The target is Ala-tRNA(Pro) deacylase from Rhodospirillales.

Target sequence: MTPETLLQALADFGIEARTIHHPAVFTVAESRALRGELPGAHSKNLFLRAAKGEGFFLAVLEEHRQASVNALARAAGWPKVRMASAEELRATLGVEPGSVTPFGLVNAPPGGVGVVLDAALADAPGLAWFHPLVNTASTGLRPADLLRFLAARGHVVRVLDLDAPALA

Starting minibinder sequence: GKVPEATIVAYFFRQGELIRAGRIEEAKALKRELKARLLRSVREERADEGLSEEEKKEAVREREDDVLANHAAENAAAVVSLDQ

Modelled complex:
């Protein structure tokens, strides 16, 4: 899918989403300048692979979450992982580095990627913002609408409480 | 000694800039330079642990991944969220 067909698919599903176009952001100062136009919760997205064998995983995290990648994997019930390569990202989610997003799951077969969503994002009271397959735009929607959209396309997303003592 | 996290971040940013400018061989050279620095640091800092060469390489990969994951929190552009 392209950004345009993704946005159309959201609209066809009845999702009220807001898309803001902007220059690609590469610095903290640039990111902060955009915050005034993108009210709500923001994410960082890690596309991971099993360290040995097969398996791909997507962790959709609240932007301030501090992460030991393998502590995150243990909390998610995943095998030991490492960051996936740019080629694996393109082949699986159809996006470039810098544009990792749960919307990329529209390009993956159901069950091909294990997915967790940070409860801090899932419980956000307003919009949560994600790249619509490119890093020159941001699309805001309610977290519940993201989950419904992905579920309708066959993707199971687990909401994970990363602050729970048993999981920390 | 131990390579500071800010140094690793600087390598990731410069590598990203070079890739975007089409300067791929320079980006690869920086990647090799960083890995060599990290591997030497593991050999010096953890000499007493009896690590195999594979375990040392794994420690380098784990550190790179953790720095990359934490850097996304300080830079909303996800340009460094993946191993290049």
């Amino acid at each position: 899918m392209t950004p345009e067909t993704l946005l159309q698919a959201l609209a066809d599903f009845g999702i009220e989403a807001r898309t803001i176009h902007h220059p690609a952001v590469f610095t903290v100062a640039e990111s902060r300048a955009l915050r005034g136009e993108l009210p709500g919760a923001h994410s960082k997205n890690l596309f991971l692979r099993a360290a040995k064998g097969e398996g791909f995983f997507l962790a959709v995290l609240e932007e301030h979450r501090q992460a030991s990648v393998n502590a995150l994997a243990r909390a998610a019930g995943w095998p030991k992982v490492r960051m996936a390569s740019a080629e694996e990202l393109r082949a699986t989610l159809g996006v470039e580095p810098g544009s990792v997003t749960p919307f990329g799951l529209v390009n993956a077969p159901p069950g091909g990627v294990g997915v967790v969503l940070d409860a801090a994002l899932a419980d956000a009271p307003g919009l949560a913002w994600f790249h619509p397959l490119v890093n020159t735009a941001s699309t805001g929607l309610r977290p519940a609408d993201l989950l419904r959209f992905l579920a309708a396309r066959g993707h199971v997303v687990r909401v994970l409480d990363l602050d729970a003592p048993a999981l920390a | 000694g131990k390579v500071p996290e800010a140094t690793i971040v600087a390598y990731f940013f410069r590598q990203g800039e070079l890739i975007r400018a089409g300067r791929i061989e320079e980006a690869k050279a920086l990647k090799r330079e960083l890995k060599a620095r990290l591997l030497r640091s593991v050999r010096e800092e953890r000499a007493d642990e009896g690590l195999s060469e594979e375990e040392k390489k794994e420690a380098v990969r784990e550190r790179e991944d953790d720095v990359l994951a934490n850097h996304a929190a300080e830079n909303a552009a996800a340009v460094v969220s993946l191993d290049q």

All structures and binding outcomes here are computed predictions, and none has been measured.

The first variant changes binder arginine 20 to glutamine and alanine 72 to proline. Arg20, in helix 1, rests against target Phe26, while Ala72, in helix 3, grazes target Lys44. The pair is expected to help, and the variant becomes the incumbent, the design on which further swaps are made. Gln20 keeps the Phe26 contact and Pro72 settles against Lys44. The pose shifts, bringing binder Phe13 to target Thr27 and binder Glu74 to target Gly98, which may account for the gain.

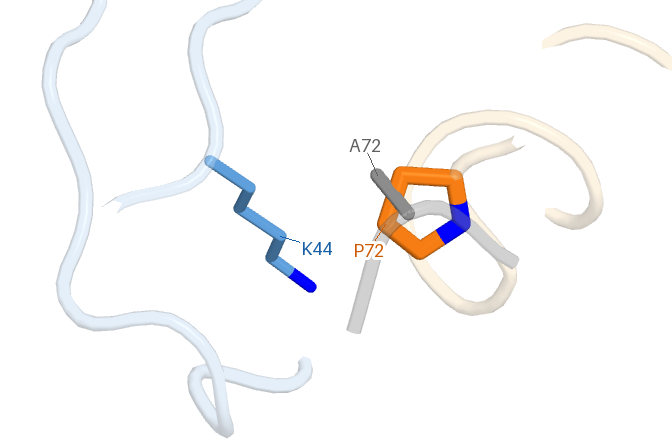
Alanine 72 to proline beside target Lys44, with the old side chain gray, the new one orange and the target blue. In every panel, a dashed line is a polar contact in that particular model; the text goes by what most predictions agree on, which may be fewer bonds.

The next variant changes alanine 69 to glycine in helix 3 and alanine 78 to serine in helix 4. Ala69 touches target Leu46 and hydrogen-bonds through its backbone to target Lys44; Ala78 touches target Pro97. These swaps are expected to hurt badly and are dropped. No reliable pose emerges, so lost nonpolar contact or a loosened helix is only a possible cause.

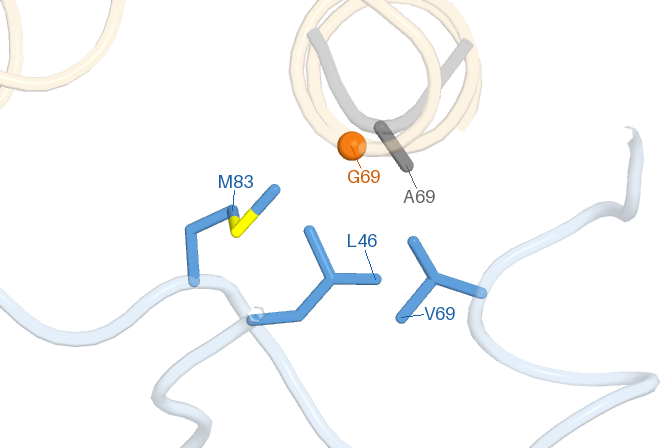
Alanine 69 to glycine, overlaid on the earlier pose, with target Leu46, Val69 and Met83.

Changing glutamine 20 to arginine restores the original residue against target Phe26. This is expected to help, giving a new incumbent that differs from the start only by Pro72. Arg20 also touches Phe26, and binder Phe13 leaves target Thr27, so the contacts do not explain the gain.

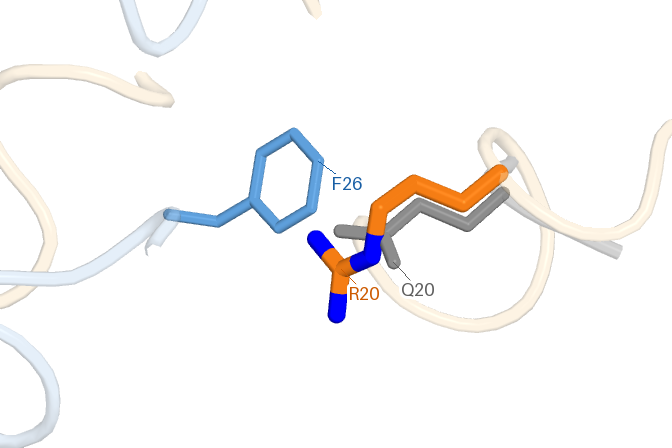
Glutamine 20 to arginine beside target Phe26.

Proline 72 to phenylalanine is then paired with glutamate 74 to aspartate. Pro72 now lies against target Thr27, and Glu74, in the loop before helix 4, shares a backbone hydrogen bond with target Gly98. The incumbent stays, as the pair is expected to hurt. Phe72 keeps the Thr27 contact, and Asp74 adds hydrogen bonds to target Asn45 and His131. However, binder Ala77 loses target Ala86 and Pro97, which may outweigh those additions.

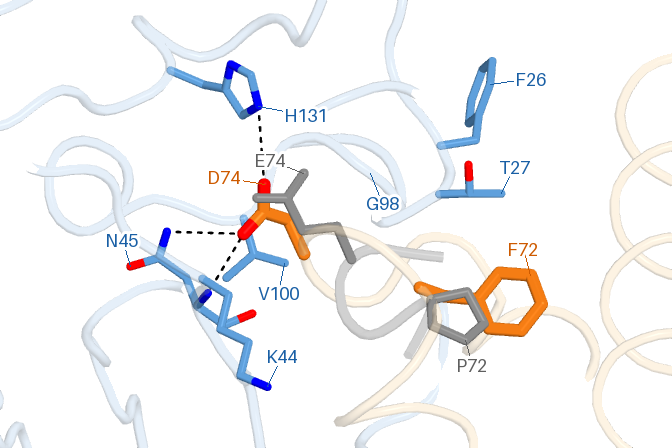
Glutamate 74 to aspartate and proline 72 to phenylalanine, with target Thr27, Asn45, Gly98 and His131.

The same two swaps return alongside alanine 73 to glycine, at a loop position that only brushes target Asn45 and Leu46. Together they are expected to help, and all three are kept. Asp74 hydrogen-bonds to target Asn45 and Gly98, binder Asn75 bonds to the backbone of target Val25, and binder Ala77 loses only its backbone bond. Glycine alone separates this variant from the previous one; its flexibility plausibly lets the loop engage without pulling helix 4 away.

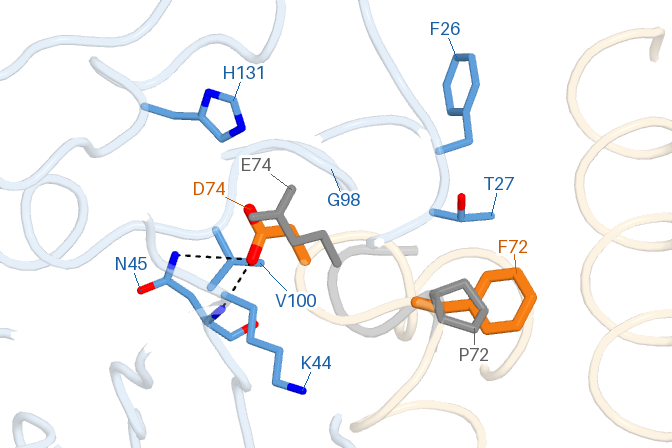
Glutamate 74 to aspartate and proline 72 to phenylalanine in the Gly73 variant, with target Thr27, Asn45, Gly98 and Val100.

Another variant combines arginine 20 to isoleucine, alanine 76 to glutamate and valine 80 to tryptophan. Arg20 meets target Phe26, both helix 4 residues meet target Met83, and Val80 also reaches target Ser85. The set is expected to hurt considerably and is discarded. Ile20 and Trp80 retain Phe26 and Met83, respectively, but Glu76 moves to target Gly98, and binder Asn75 loses target Val25 and Phe26. Added charge and bulk may unseat helix 4.

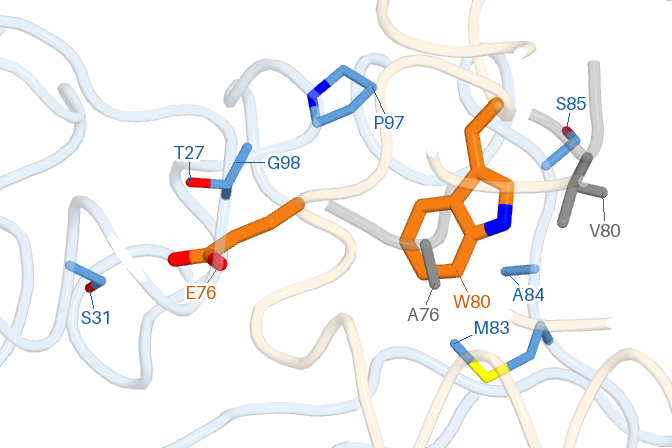
Valine 80 to tryptophan and alanine 76 to glutamate, with target Met83, Ser85 and Gly98.

Next come phenylalanine 13 to histidine, arginine 20 to methionine and aspartate 74 to histidine. On the target, Phe13 touches Thr27, Arg20 touches Phe26, and Asp74 engages Asn45, Gly98 and Val100. Expected to hurt severely, these swaps are not retained. His13 hydrogen-bonds to target Glu30 and Met20 stays on Phe26, but His74 lacks the aspartate's hydrogen bonds to Asn45. That loss is a plausible cause, though it is not isolated.

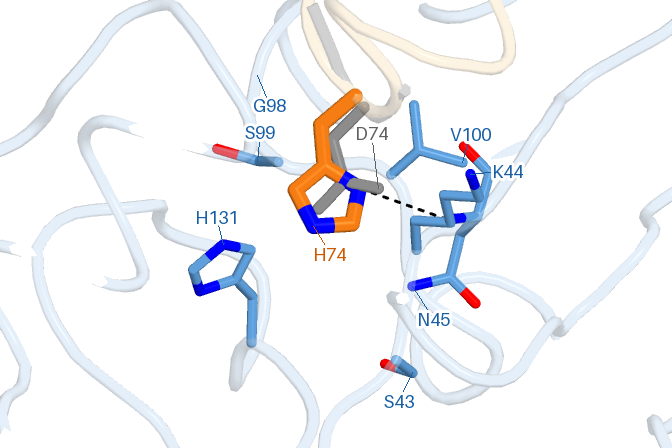
Aspartate 74 to histidine, with target Asn45, Gly98 and Val100.

Asparagine 75 to valine alters a helix 4 residue that touches target Phe26 and bonds to the backbone of target Val25. The swap is expected to hurt and is set aside. Val75 contacts target Phe26 and Gly98, but its side chain cannot hydrogen-bond, and binder Asp74 also loses a bond to target Asn45. These polar losses may explain the decline.

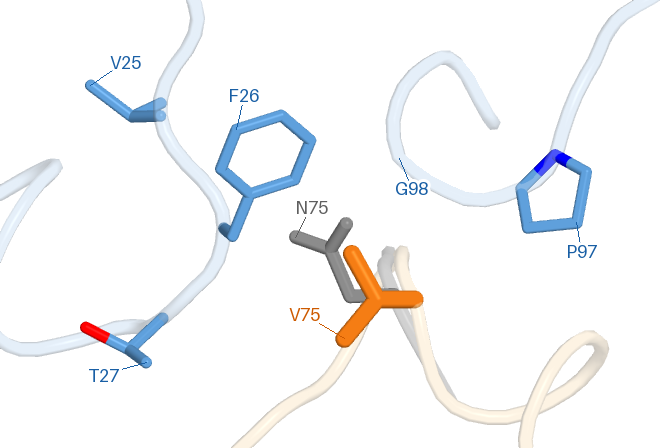
Asparagine 75 to valine, with target Val25, Phe26 and Gly98.

Alanine 59 to leucine, in helix 3, and valine 79 to phenylalanine, in helix 4, replace residues with no consistent target contact. The two are expected to help and enter the incumbent. Neither new side chain engages the target steadily, although binder Asn75 now bonds to the backbone of target Phe26 and binder Ala77 reaches target Ser85. The benefit may be indirect, perhaps through steadier helices.

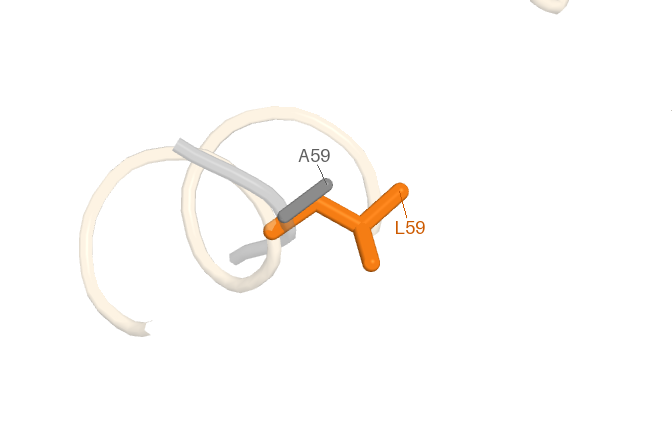
Alanine 59 to leucine, with no target residue near enough to draw.

The following variant changes glutamate 62 to phenylalanine, alanine 69 to methionine and serine 81 to lysine. In helix 3, Glu62 forms a salt bridge with target Lys80 and Ala69 touches target Leu46; in helix 4, Ser81 bonds to the backbone of target Ala86. The combination is expected to hurt, so the incumbent stands. Met69 extends into a patch that includes target Leu46, Leu61 and Val69, but Phe62 forfeits the salt bridge and Lys81 sits near target Arg49 and Arg82. Charge repulsion may offset any benefit from the methionine.

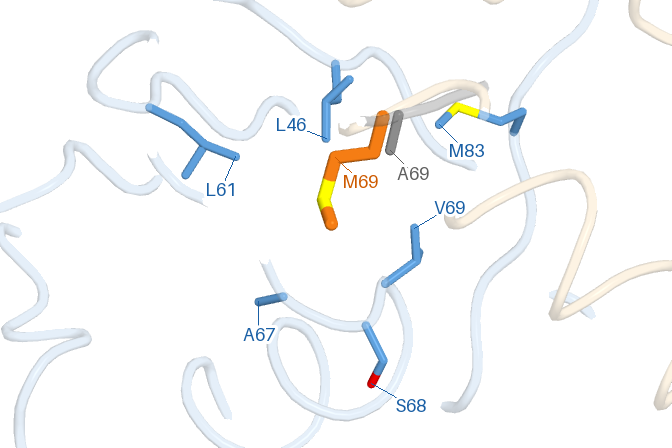
Alanine 69 to methionine, with target Leu46, Leu61 and Val69.

Glutamate 62 to glutamine, on its own, neutralizes that partner of target Lys80. It is expected to make little difference and is not adopted. Gln62 only skims target Asn70 and Lys80. The bridge seems dispensable, perhaps because binder Glu58 also pairs with Lys80.

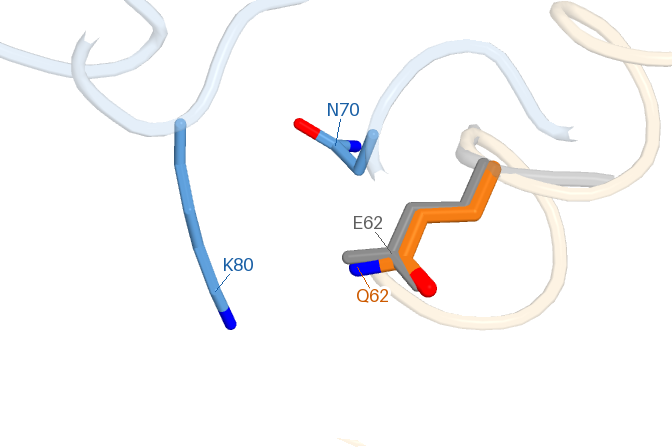
Glutamate 62 to glutamine, with target Asn70 and Lys80.

Glycine 73 to leucine enlarges a loop residue in faint contact with target Val28, Asn45 and Leu46. This is expected neither to help nor to hurt, and Gly73 stays. Leu73 lies against target Phe26, Thr27, Val28 and Lys44 and gains a backbone bond to Phe26, while binder Asn75 loses its own. The changes may cancel, and glycine's flexibility is apparently not the only way to seat this loop.

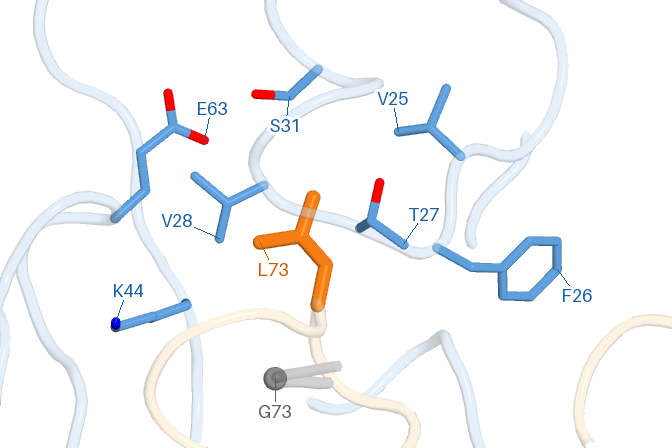
Glycine 73 to leucine, with target Phe26, Thr27, Val28 and Lys44.

Phenylalanine 13 to glutamate and phenylalanine 72 to proline remove rings that rest on target Thr27. The variant is expected to hurt greatly and is rejected. The pose shifts: Glu13 bonds to the backbone of target Val28, Pro72 moves to target Val28 and Arg35, and binder His71 and Asp74 lose their bonds to the backbones of target Val28 and Asn45. Proline was favorable earlier, so its effect may depend on the neighboring loop, or Glu13 may be responsible.

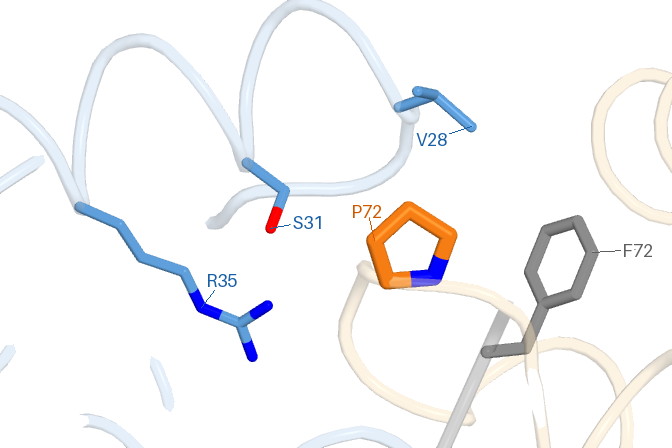
Phenylalanine 72 to proline, with the old binder overlaid on the new pose near target Val28, Ser31 and Arg35.

Alanine 69 to proline changes the helix 3 residue facing target Leu46. Since it is expected to hurt, alanine remains. Pro69 keeps Leu46 and adds target Met83, but binder Ala76 loses Met83 and binder Glu58 loses its bridge to target Lys80. Proline, which lacks a backbone amide hydrogen, may distort the helix.

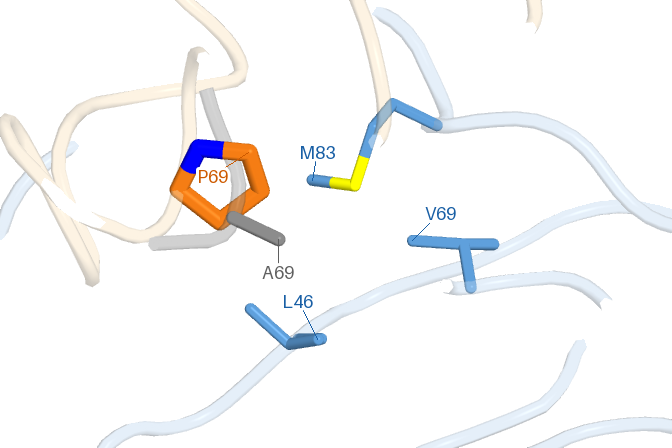
Alanine 69 to proline, with target Leu46, Val69 and Met83.

Phenylalanine 13 to tyrosine comes with alanine 77 to phenylalanine. Phe13 touches target Thr27, and Ala77 nestles against target Ser85, Ala86 and Pro97, with a backbone bond to Ala86. The pair is expected to hurt substantially and is left out. Tyr13 keeps Thr27, while Phe77 reaches nonpolar target residues including Leu46, Phe47 and Leu89 but gives up the Ala86 bond. The ring may be too bulky for helix 4 to sit as before.

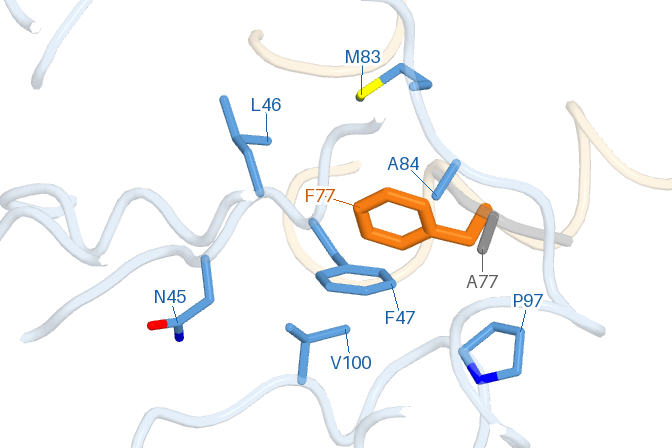
Alanine 77 to phenylalanine, with target Leu46, Phe47, Met83 and Pro97.

Aspartate 66 to asparagine is combined with asparagine 75 to phenylalanine. Asp66, in helix 3, touches target Ser68 and bonds to the backbone of target Val69; Asn75 bonds to that of target Phe26. Little change is expected, and the incumbent is retained. Asn66 preserves the aspartate's contacts, and Phe75 spreads over target Phe26, Pro97 and Gly98. Its larger surface may repay the lost hydrogen bond where valine's does not.

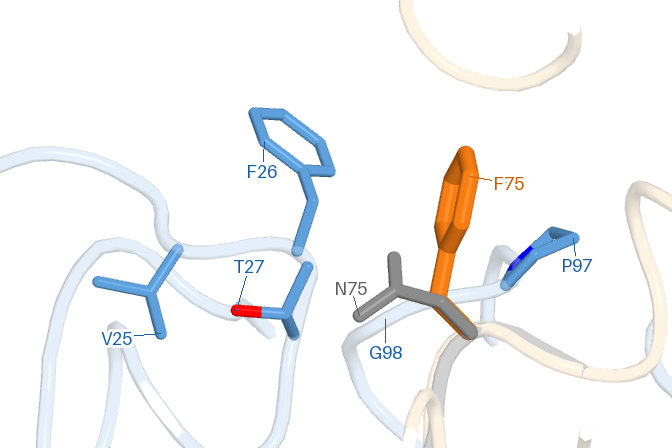
Asparagine 75 to phenylalanine, with target Phe26, Pro97 and Gly98.

The best design overall carries Leu59, Phe72, Gly73, Asp74 and Phe79. Together these swaps are expected to help greatly relative to the start, and the interface is predicted with confidence.

Final sequence: GKVPEATIVAYFFRQGELIRAGRIEEAKALKRELKARLLRSVREERADEGLSEEEKKELVREREDDVLANHFGDNAAAFVSLDQ

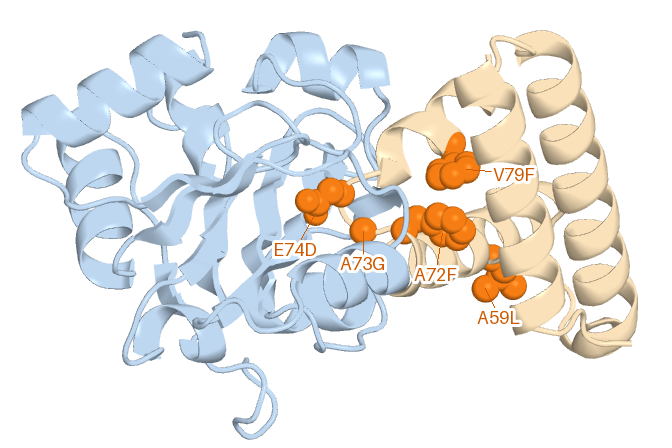
The final complex, with the target pale blue, the binder pale orange and side chains that differ from the start as orange spheres.

The predictions favor a binder that engages this target through helix 3, helix 4 and the loop between them. In that loop they favor Asp74 against target Asn45, Gly98 and Val100, preceded by glycine or leucine rather than alanine. Target Phe26 and Thr27 are covered by binder Phe13, Arg20, Phe72 and Asn75, with arginine preferred to glutamine at 20, and either hydrogen bonding or a broad ring apparently suiting 75. Binder Asp65, Asp66, Asn70 and Ser81 offer polar side chains to the target backbone, although the charges at 62 and 66 appear optional.

Small nonpolar residues are favored at binder positions 69, 76, 77, 78 and 80, facing target Leu46, Met83 and Pro97, though most of that evidence comes from combined swaps. The predictions disfavor proline at 69 and valine at 75 and, less certainly, glycine at 69, histidine at 74, large rings at 77 or 80, and a positive charge at 81 near the target's arginines.